The target is bleomycin resistance protein.

Target sequence: MKFNKLVPELSVSDIDKSIGFYTKILGFKTEYRREESKFIFLSLQGSQIMLEEINGHWETGKLEYPLGRGINFQIEVDDVNKIVESLKKHNYPMKIMPSDNWYRKGKKLLGCREFLVMDPDGYLLRFSQNLGTRTLAGSSKTEHPASKNQS

Starting minibinder sequence: LSSAALLSGELTDIEEAALSVDLYEVMGRNIRAGGGISQHRYFIGFLKQQIEIYKKAAKENPDNREEYEALVERLKKLLAEVEAKLAELEAAQQ

Folding the sequences together gives this model.
């Protein structure tokens, strides 16, 4: 397995329940585990995340729900709807429902389908699907800026 | 949800239900730790609905009745805990 150059590690309150959420609901793969330290390395379509049960090593202040305040993790996937359907099946709420957004970049529109969900400890995950690009030429179509939820 | 089920590829229906209840317990703990009255009331309504769903599942799935009934009991315990916290919060407002 090749490590990405940046791999976030998330401190979680209950490693087994977080593993269930990431692997069975979100579709992450287990790359390896260290059961004795309640640690797991996960991947999904090239993205990599580590989870470790809270043990005092990584605390930079008091940990209170929601964890990870002020951060979001953008995770690109091939099919956002597959994850959305899994969340709905398990009655797990999304923070922001899926929507398609087209941003102007020069003479092109960049398309993205995104939704946001908090994991069991409140870490904010932003799943995005690349919808490709469109050309703006020869159209009376109204151009729109990126969704406000993206900034 | 067992360690073996977490490593397997697909979950049975009862294993899927157990995963959901595990997550509801985490949500309830998080709400009680920092949620307001509105969040507690909403979650109580949600839990009551899930209890009815799993009671029906127990009736419809005799081979797994005992397992579904155990999940109902976990949900009833969770409901009582959230209701007790709501009562505490409402009393503090008075």
């Amino acid at each position: 397995m090749k490590f990405n150059k940046l791999v976030p590690e998330l401190s979680v309150s209950d490693i087994d329940k977080s593993i269930g959420f990431y692997t069975k609901i979100l579709g992450f793969k287990t790359e390896y585990r260290r059961e004795e330290s309640k640690f797991i390395f996960l991947s999904l379509q090239g993205s990599q995340i580590m989870l470790e049960e809270i043990n005092g090593h990584w605390e930079t202040g008091k940990l209170e729900y929601p964890l990870g305040r002020g951060i979001n993790f953008q995770i690109e996937v091939d099919d956002v709807n597959k994850i959305v359907e899994s969340l709905k099946k398990h009655n797990y709420p999304m923070k922001i429902m899926p929507s398609d957004n087209w941003y102007r970049k020069g003479k092109k529109l960049l398309g993205c389908r995104e939704f946001l969900v908090m994991d069991p400890d409140g870490y904010l995950l932003r799943f995005s699907q690349n919808l490709g690009t469109r050309t703006l030429a020869g159209s009376s179509k109204t151009e729109h800026p990126a969704s406000k939820n993206q900034s | 949800l067992s360690s073996a089920a977490l490593l397997s590829g697909e979950l049975t229906d009862i294993e899927e239900a157990a995963l959901s209840v595990d997550l509801y317990e985490v949500m309830g703990r998080n709400i009680r730790a920092g949620g307001g009255i509105s969040q507690h009331r909403y979650f109580i309504g949600f839990l009551k609905q899930q209890i009815e769903i799993y009671k029906k599942a127990a009736k419809e799935n005799p081979d797994n009745r005992e397992e579904y009934e155990a999940l109902v009991e976990r949900l009833k315990k969770l409901l009582a805990e959230v209701e007790a916290k709501l009562a505490e919060l409402e009393a503090a407002q008075q």

All structures and binding effects described here are computed predictions, not measurements.

## Mutant 1: L6F

Binder L6, in helix 1, rests against target I19. The calculation disfavors L6F, so the starting design stays. The mutant has no reliable predicted pose; a rigid aromatic ring may be too bulky for the space leucine occupies.

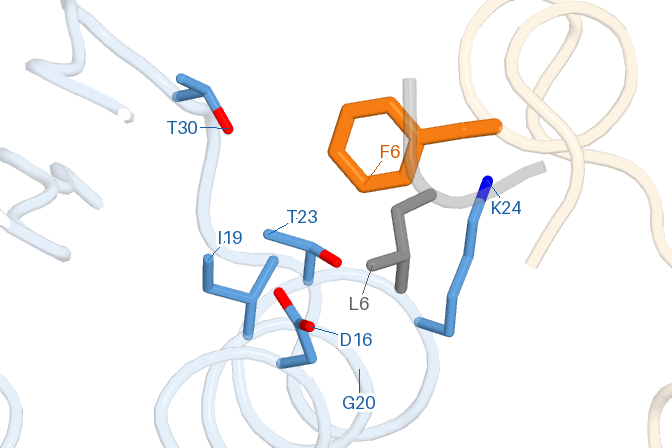
L6F near target I19, G20 and K24, with the old side chain gray, the new one orange and target residues blue. The close-ups each come from a single predicted structure, whose polar contacts are dashed; the discussion ignores those that don't recur across predictions.

## Mutant 2: S20L/V26E

Both swaps lie in binder helix 2, where S20 grazes target H90 and V26 sits against target P120. The pair is strongly disfavored by the calculation and is dropped. No dependable complex emerges. Placing a charge against the nonpolar proline ring could be costly, but the two effects cannot be separated.

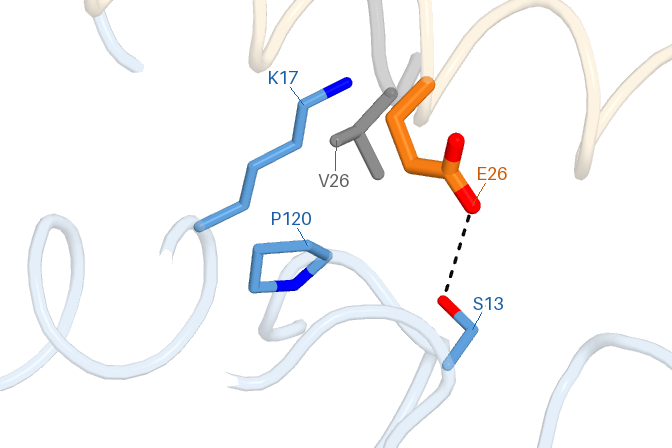
V26E with target S13, K17 and P120.

## Mutant 3: S8D

Binder S8, in helix 1, hydrogen-bonds through its backbone to target K24. S8D is disfavored by the calculation, leaving the start as the best design so far. The mutant cannot be placed with confidence. Aspartate has the same backbone groups, so the old contact does not explain the result; a shift in local helix shape is one possibility.

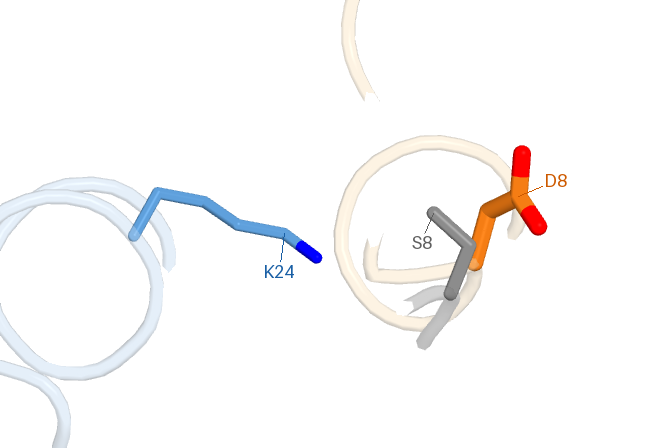
S8D beside target K24.

## Mutant 4: R29N

This swap shortens binder R29, a helix 2 residue that hydrogen-bonds to target S13. The calculation is about indifferent, and arginine stays. N29 has no persistent partner, but binder L23 gains contact with target K17, binder M27 meets target Y92, and binder N30 hydrogen-bonds to target D121. These gains may offset the lost bond.

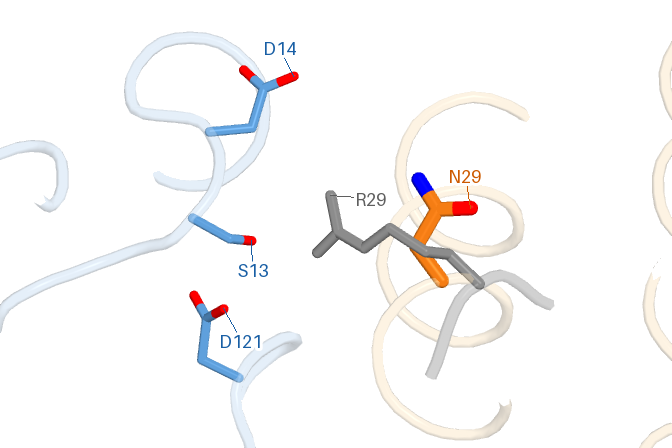
R29N with target S13, D14 and D121.

## Mutant 5: D22R

Binder D22, in helix 2, lies against target K17, and D22R reverses its charge. The calculation strongly disfavors the swap, which is discarded. Although the mutant's pose is uncertain, repulsion between the positive arginine and the target's lysine is a plausible cause.

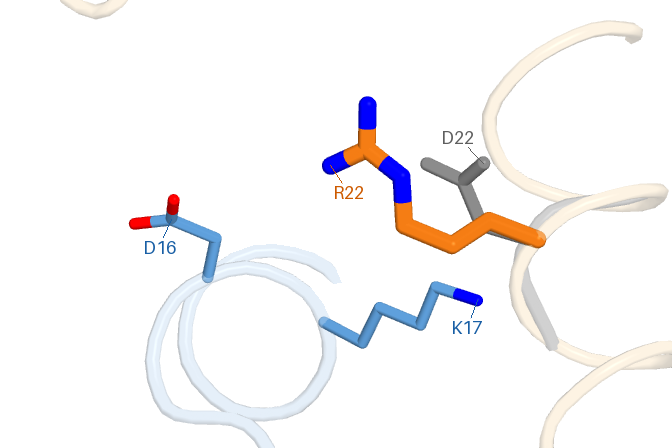
D22R laid onto the earlier design's pose, near target D16 and K17.

## Mutant 6: S20M

In binder helix 2, the small, polar S20 only brushes target H90. S20M is favored by the calculation and becomes the best design so far.

M20 packs against target I25, H90 and Y92, suggesting that a long, flexible, nonpolar chain fills space that serine leaves empty. Elsewhere, target D16 gains hydrogen bonds from binder S3 and contact with binder L6. Binder L23 loses target I25, and binder E25 loses its salt bridge to target K17.

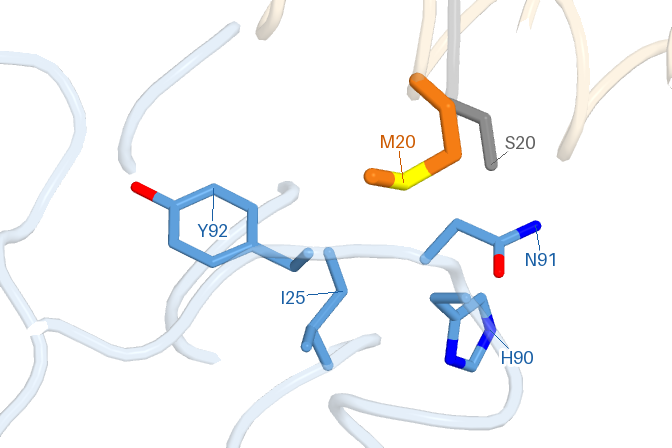
S20M among target I25, H90, N91 and Y92.

## Mutant 7: L11F

Binder L11, in the loop between helices 1 and 2, leans on target K24. Added to the S20M design, L11F is heavily disfavored by the calculation and is not kept. No trustworthy pose results. The loop may be unable to hold a larger ring without moving the helices it connects.

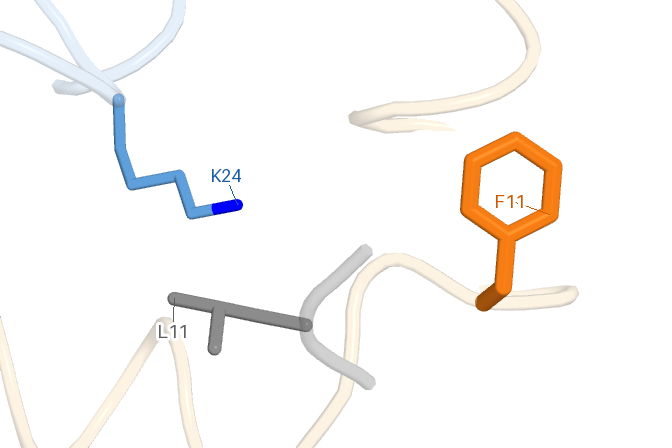
L11F laid onto the earlier design's pose, beside target K24.

## Mutant 8: R29Q

In the best design so far, binder R29 hydrogen-bonds to target S13 and also forms a salt bridge with target D121. The calculation disfavors R29Q, so arginine remains.

Q29 makes no lasting target contact, probably because it lacks arginine's reach and charge. The earlier R29N may be tolerated because its parent design has no such salt bridge to lose, and because other contacts appear with it.

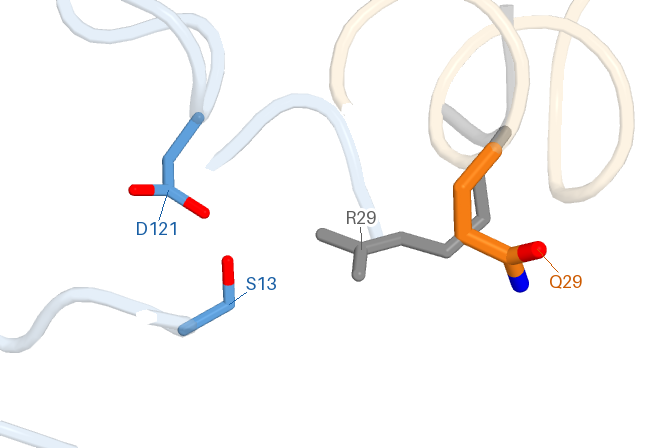
R29Q with target S13 and D121.

## Mutant 9: G34A

Binder G34, in the loop after helix 2, makes glancing contact with target Y65. The calculation favors G34A, which is carried forward with S20M. A34 only skims target Y65, P66 and R69, so contacts explain little of the gain. Alanine allows fewer backbone conformations than glycine and may steady the end of the helix.

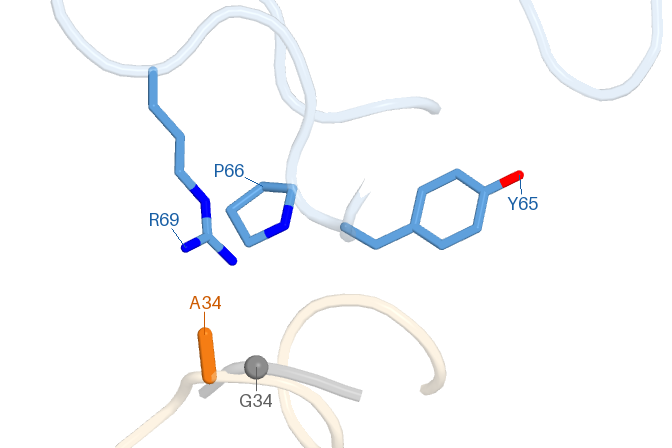
G34A near target Y65, P66 and R69.

## Mutant 10: L6P/D22W

Binder L6 now touches target I19 and G20, with a backbone hydrogen bond to target K24, while binder D22 rests on target K17. This pair of swaps is strongly disfavored by the calculation, and S20M/G34A stands.

The complex has no reliable arrangement. Proline could distort helix 1, and tryptophan could crowd the target's lysine, but neither can be singled out.

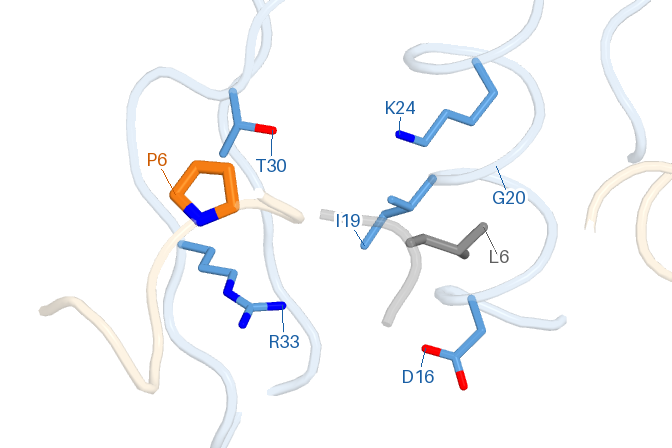
L6P laid onto the earlier design's pose, near target I19, G20 and K24.

## Mutant 11: E16A/L23N

Along binder helix 2, E16 just reaches target H90, whereas L23 nestles among target K17, F21, Y92 and P120. The calculation disfavors E16A/L23N by a wide margin, and both swaps are dropped. The pose is unresolved. A polar asparagine in this largely nonpolar patch seems the likelier problem, though E16A may contribute.

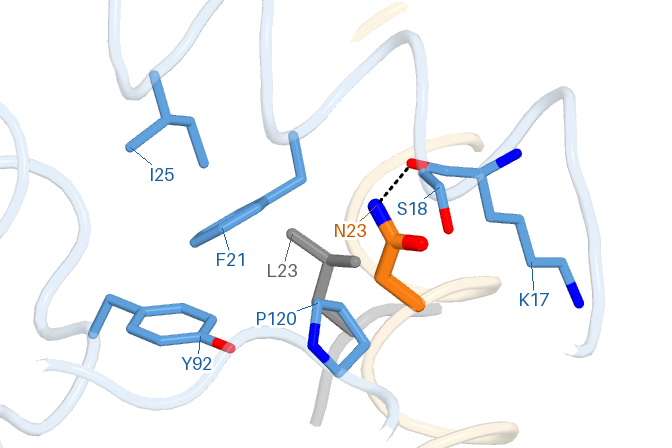
L23N among target K17, F21, Y92 and P120.

## Mutant 12: E16M/L19F

Binder E16 lightly touches target H90, and binder L19, one turn along helix 2, covers target G20. Together the swaps are favored by the calculation, and both join S20M/G34A in the best design so far.

M16 now packs against target H90, and F19 spreads over target K17, G20 and F21. Binder R29 gains a hydrogen bond to the backbone of target P120, while binder L6, L11 and L23 lose target I19, K24 and K17, respectively. The target's glycine may leave room for a flat ring, and methionine may suit the face of its histidine. The credit belongs to the pair, since neither swap is tested alone.

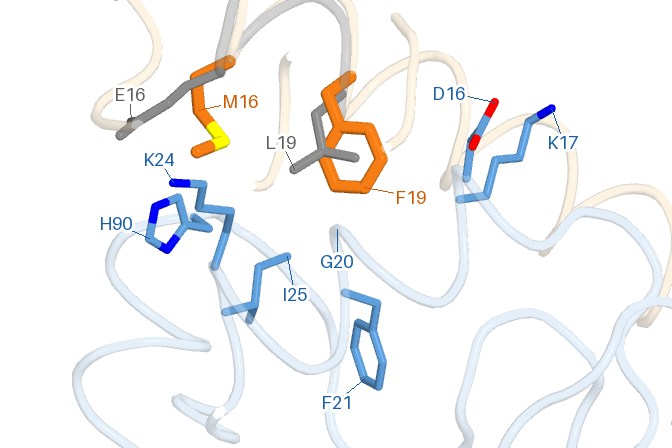
E16M/L19F with target K17, G20, F21 and H90.

## Mutant 13: D22N

D22N removes the charge from binder D22, still against target K17, with little change in shape. The calculation shows no clear preference, so aspartate stays. N22 keeps the same contact. A negative charge therefore seems unnecessary here, and the D22R penalty more likely reflects added positive charge or bulk.

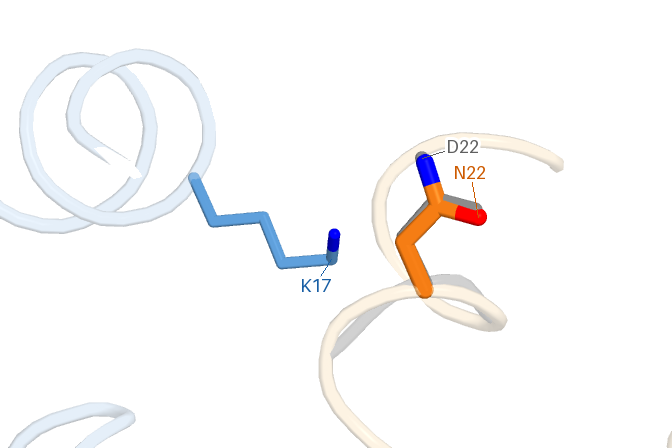
D22N beside target K17.

## Mutant 14: V26M

Binder V26, in helix 2, touches target K17 and P120. Favored by the calculation, V26M is added to the best design so far. M26 has the same partners, so these alone do not explain the gain. Methionine may fit them more closely, and it generally suits a helix better than the beta-branched valine does.

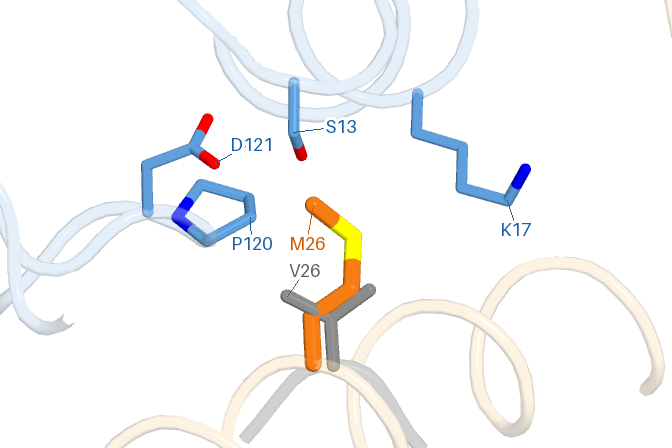
V26M with target S13, K17, P120 and D121.

## Mutant 15: M27L/F46Y

Binder M27, in helix 2, contacts target Y92 and P93; binder F46, in helix 3, contacts target N91 and P93. The double swap comes out about even in the calculation and is not adopted.

L27 and Y46 keep those partners. Binder Y24 and Q50 gain hydrogen bonds to target N91, and binder Y42 bonds to the backbone of target M94. Meanwhile, binder Y24 and R29 lose their bonds to the target backbone at H90 and P120, respectively. These conservative swaps appear to preserve packing while trading polar contacts of similar worth.

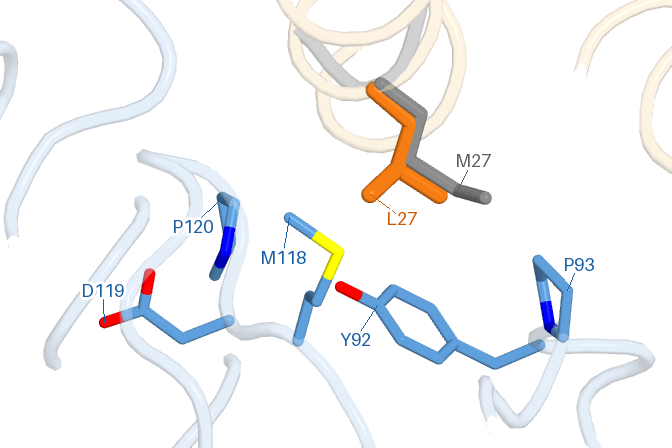
M27L near target Y92, P93 and P120.

## Mutant 16: L6D

In helix 1, binder L6 now lies against target D16 and G20 and keeps its backbone hydrogen bond to target K24. L6D is neither favored nor disfavored by the calculation, and leucine is retained.

D6 has no stable target contact. Binder S3 also loses its hydrogen bonds to target D16, and binder L7 leaves target I19. These helix 1 contacts seem dispensable in this design, perhaps because the altered helix 2 carries more of the interface. The L6F result may thus reflect crowding more than a need for leucine.

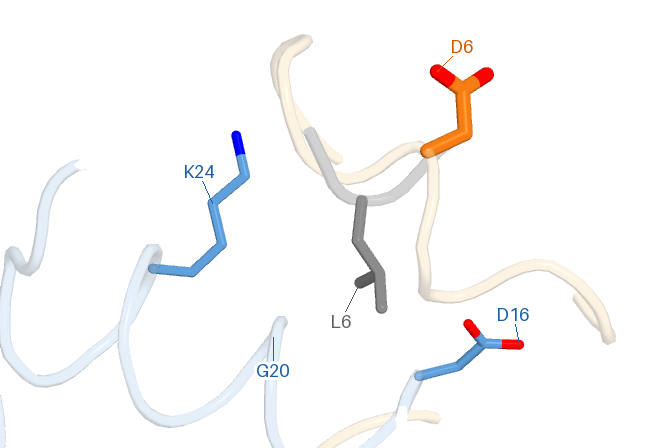
L6D with target D16, G20 and K24.

## Mutant 17: A34M

Binder A34, in the loop after helix 2, has only faint contact with target Y65, P66 and R69. The calculation disfavors A34M, so alanine stays.

M34 packs against target L63, E64, Y65 and L67, and its backbone hydrogen-bonds to that of Y65. Binder L23, M26 and M27 gain target K17, D14 and P120, respectively. In helix 1, however, binder S3 loses its backbone bond to target D16, and binder L6 and L7 part from target D16 and R33. Since L6D sheds similar contacts without penalty, these losses are an incomplete explanation. The longer side chain may push the binder into a poorer overall fit.

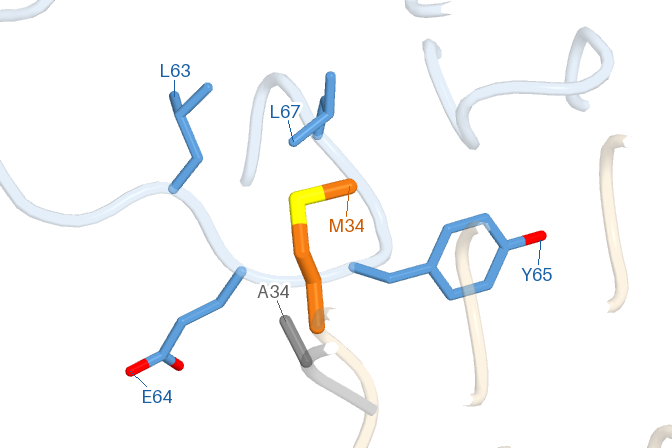
A34M with the old binder laid onto the new pose, near target L63, E64, Y65 and L67.

## The resulting design

The best design overall is mutant 14, carrying E16M/L19F/S20M/V26M/G34A. The calculation strongly favors it over the start, and its interface is predicted with confidence.

Final sequence: LSSAALLSGELTDIEMAAFMVDLYEMMGRNIRAAGGISQHRYFIGFLKQQIEIYKKAAKENPDNREEYEALVERLKKLLAEVEAKLAELEAAQQ

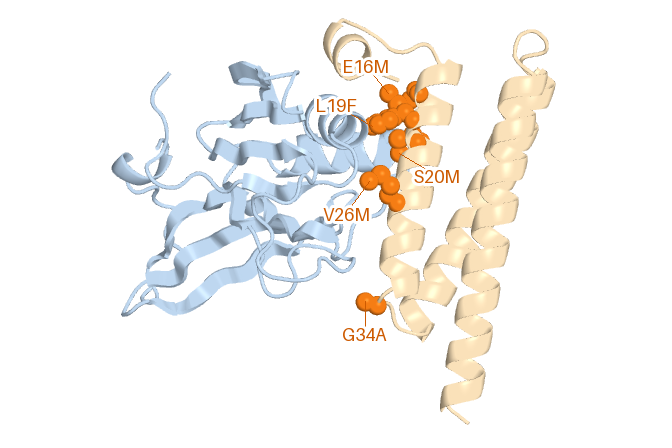
The whole final complex, with the target pale blue, the binder pale orange and side chains that differ from the start as orange spheres.

## What this target wants from a binder

The predictions favor a broad nonpolar face on binder helix 2. Binder M20 reaches target I25, H90 and Y92, and binder M26 lies against target K17 and P120; each is favored as a single swap. Binder M16 and F19 are favored as a pair, covering target H90 and the surface around target G20. Binder L23 and M27, with F46 from helix 3, complete the packing across target N91, Y92, P93 and P120.

Polar contacts border this face. Arginine suits binder position 29, reaching target S13, D121 and the P120 backbone, while binder Y24 and N30 also hydrogen-bond to the target backbone. Binder position 22 accepts a small acidic or neutral polar residue beside target K17. At binder position 34, alanine is preferred to both glycine and methionine, even though methionine touches more of the target.

The predictions argue against arginine at binder position 22, phenylalanine at 6 or 11, and aspartate at 8. Charged or polar residues at binder positions 23 and 26 also look risky, as does proline at 6, although that evidence comes only from double swaps.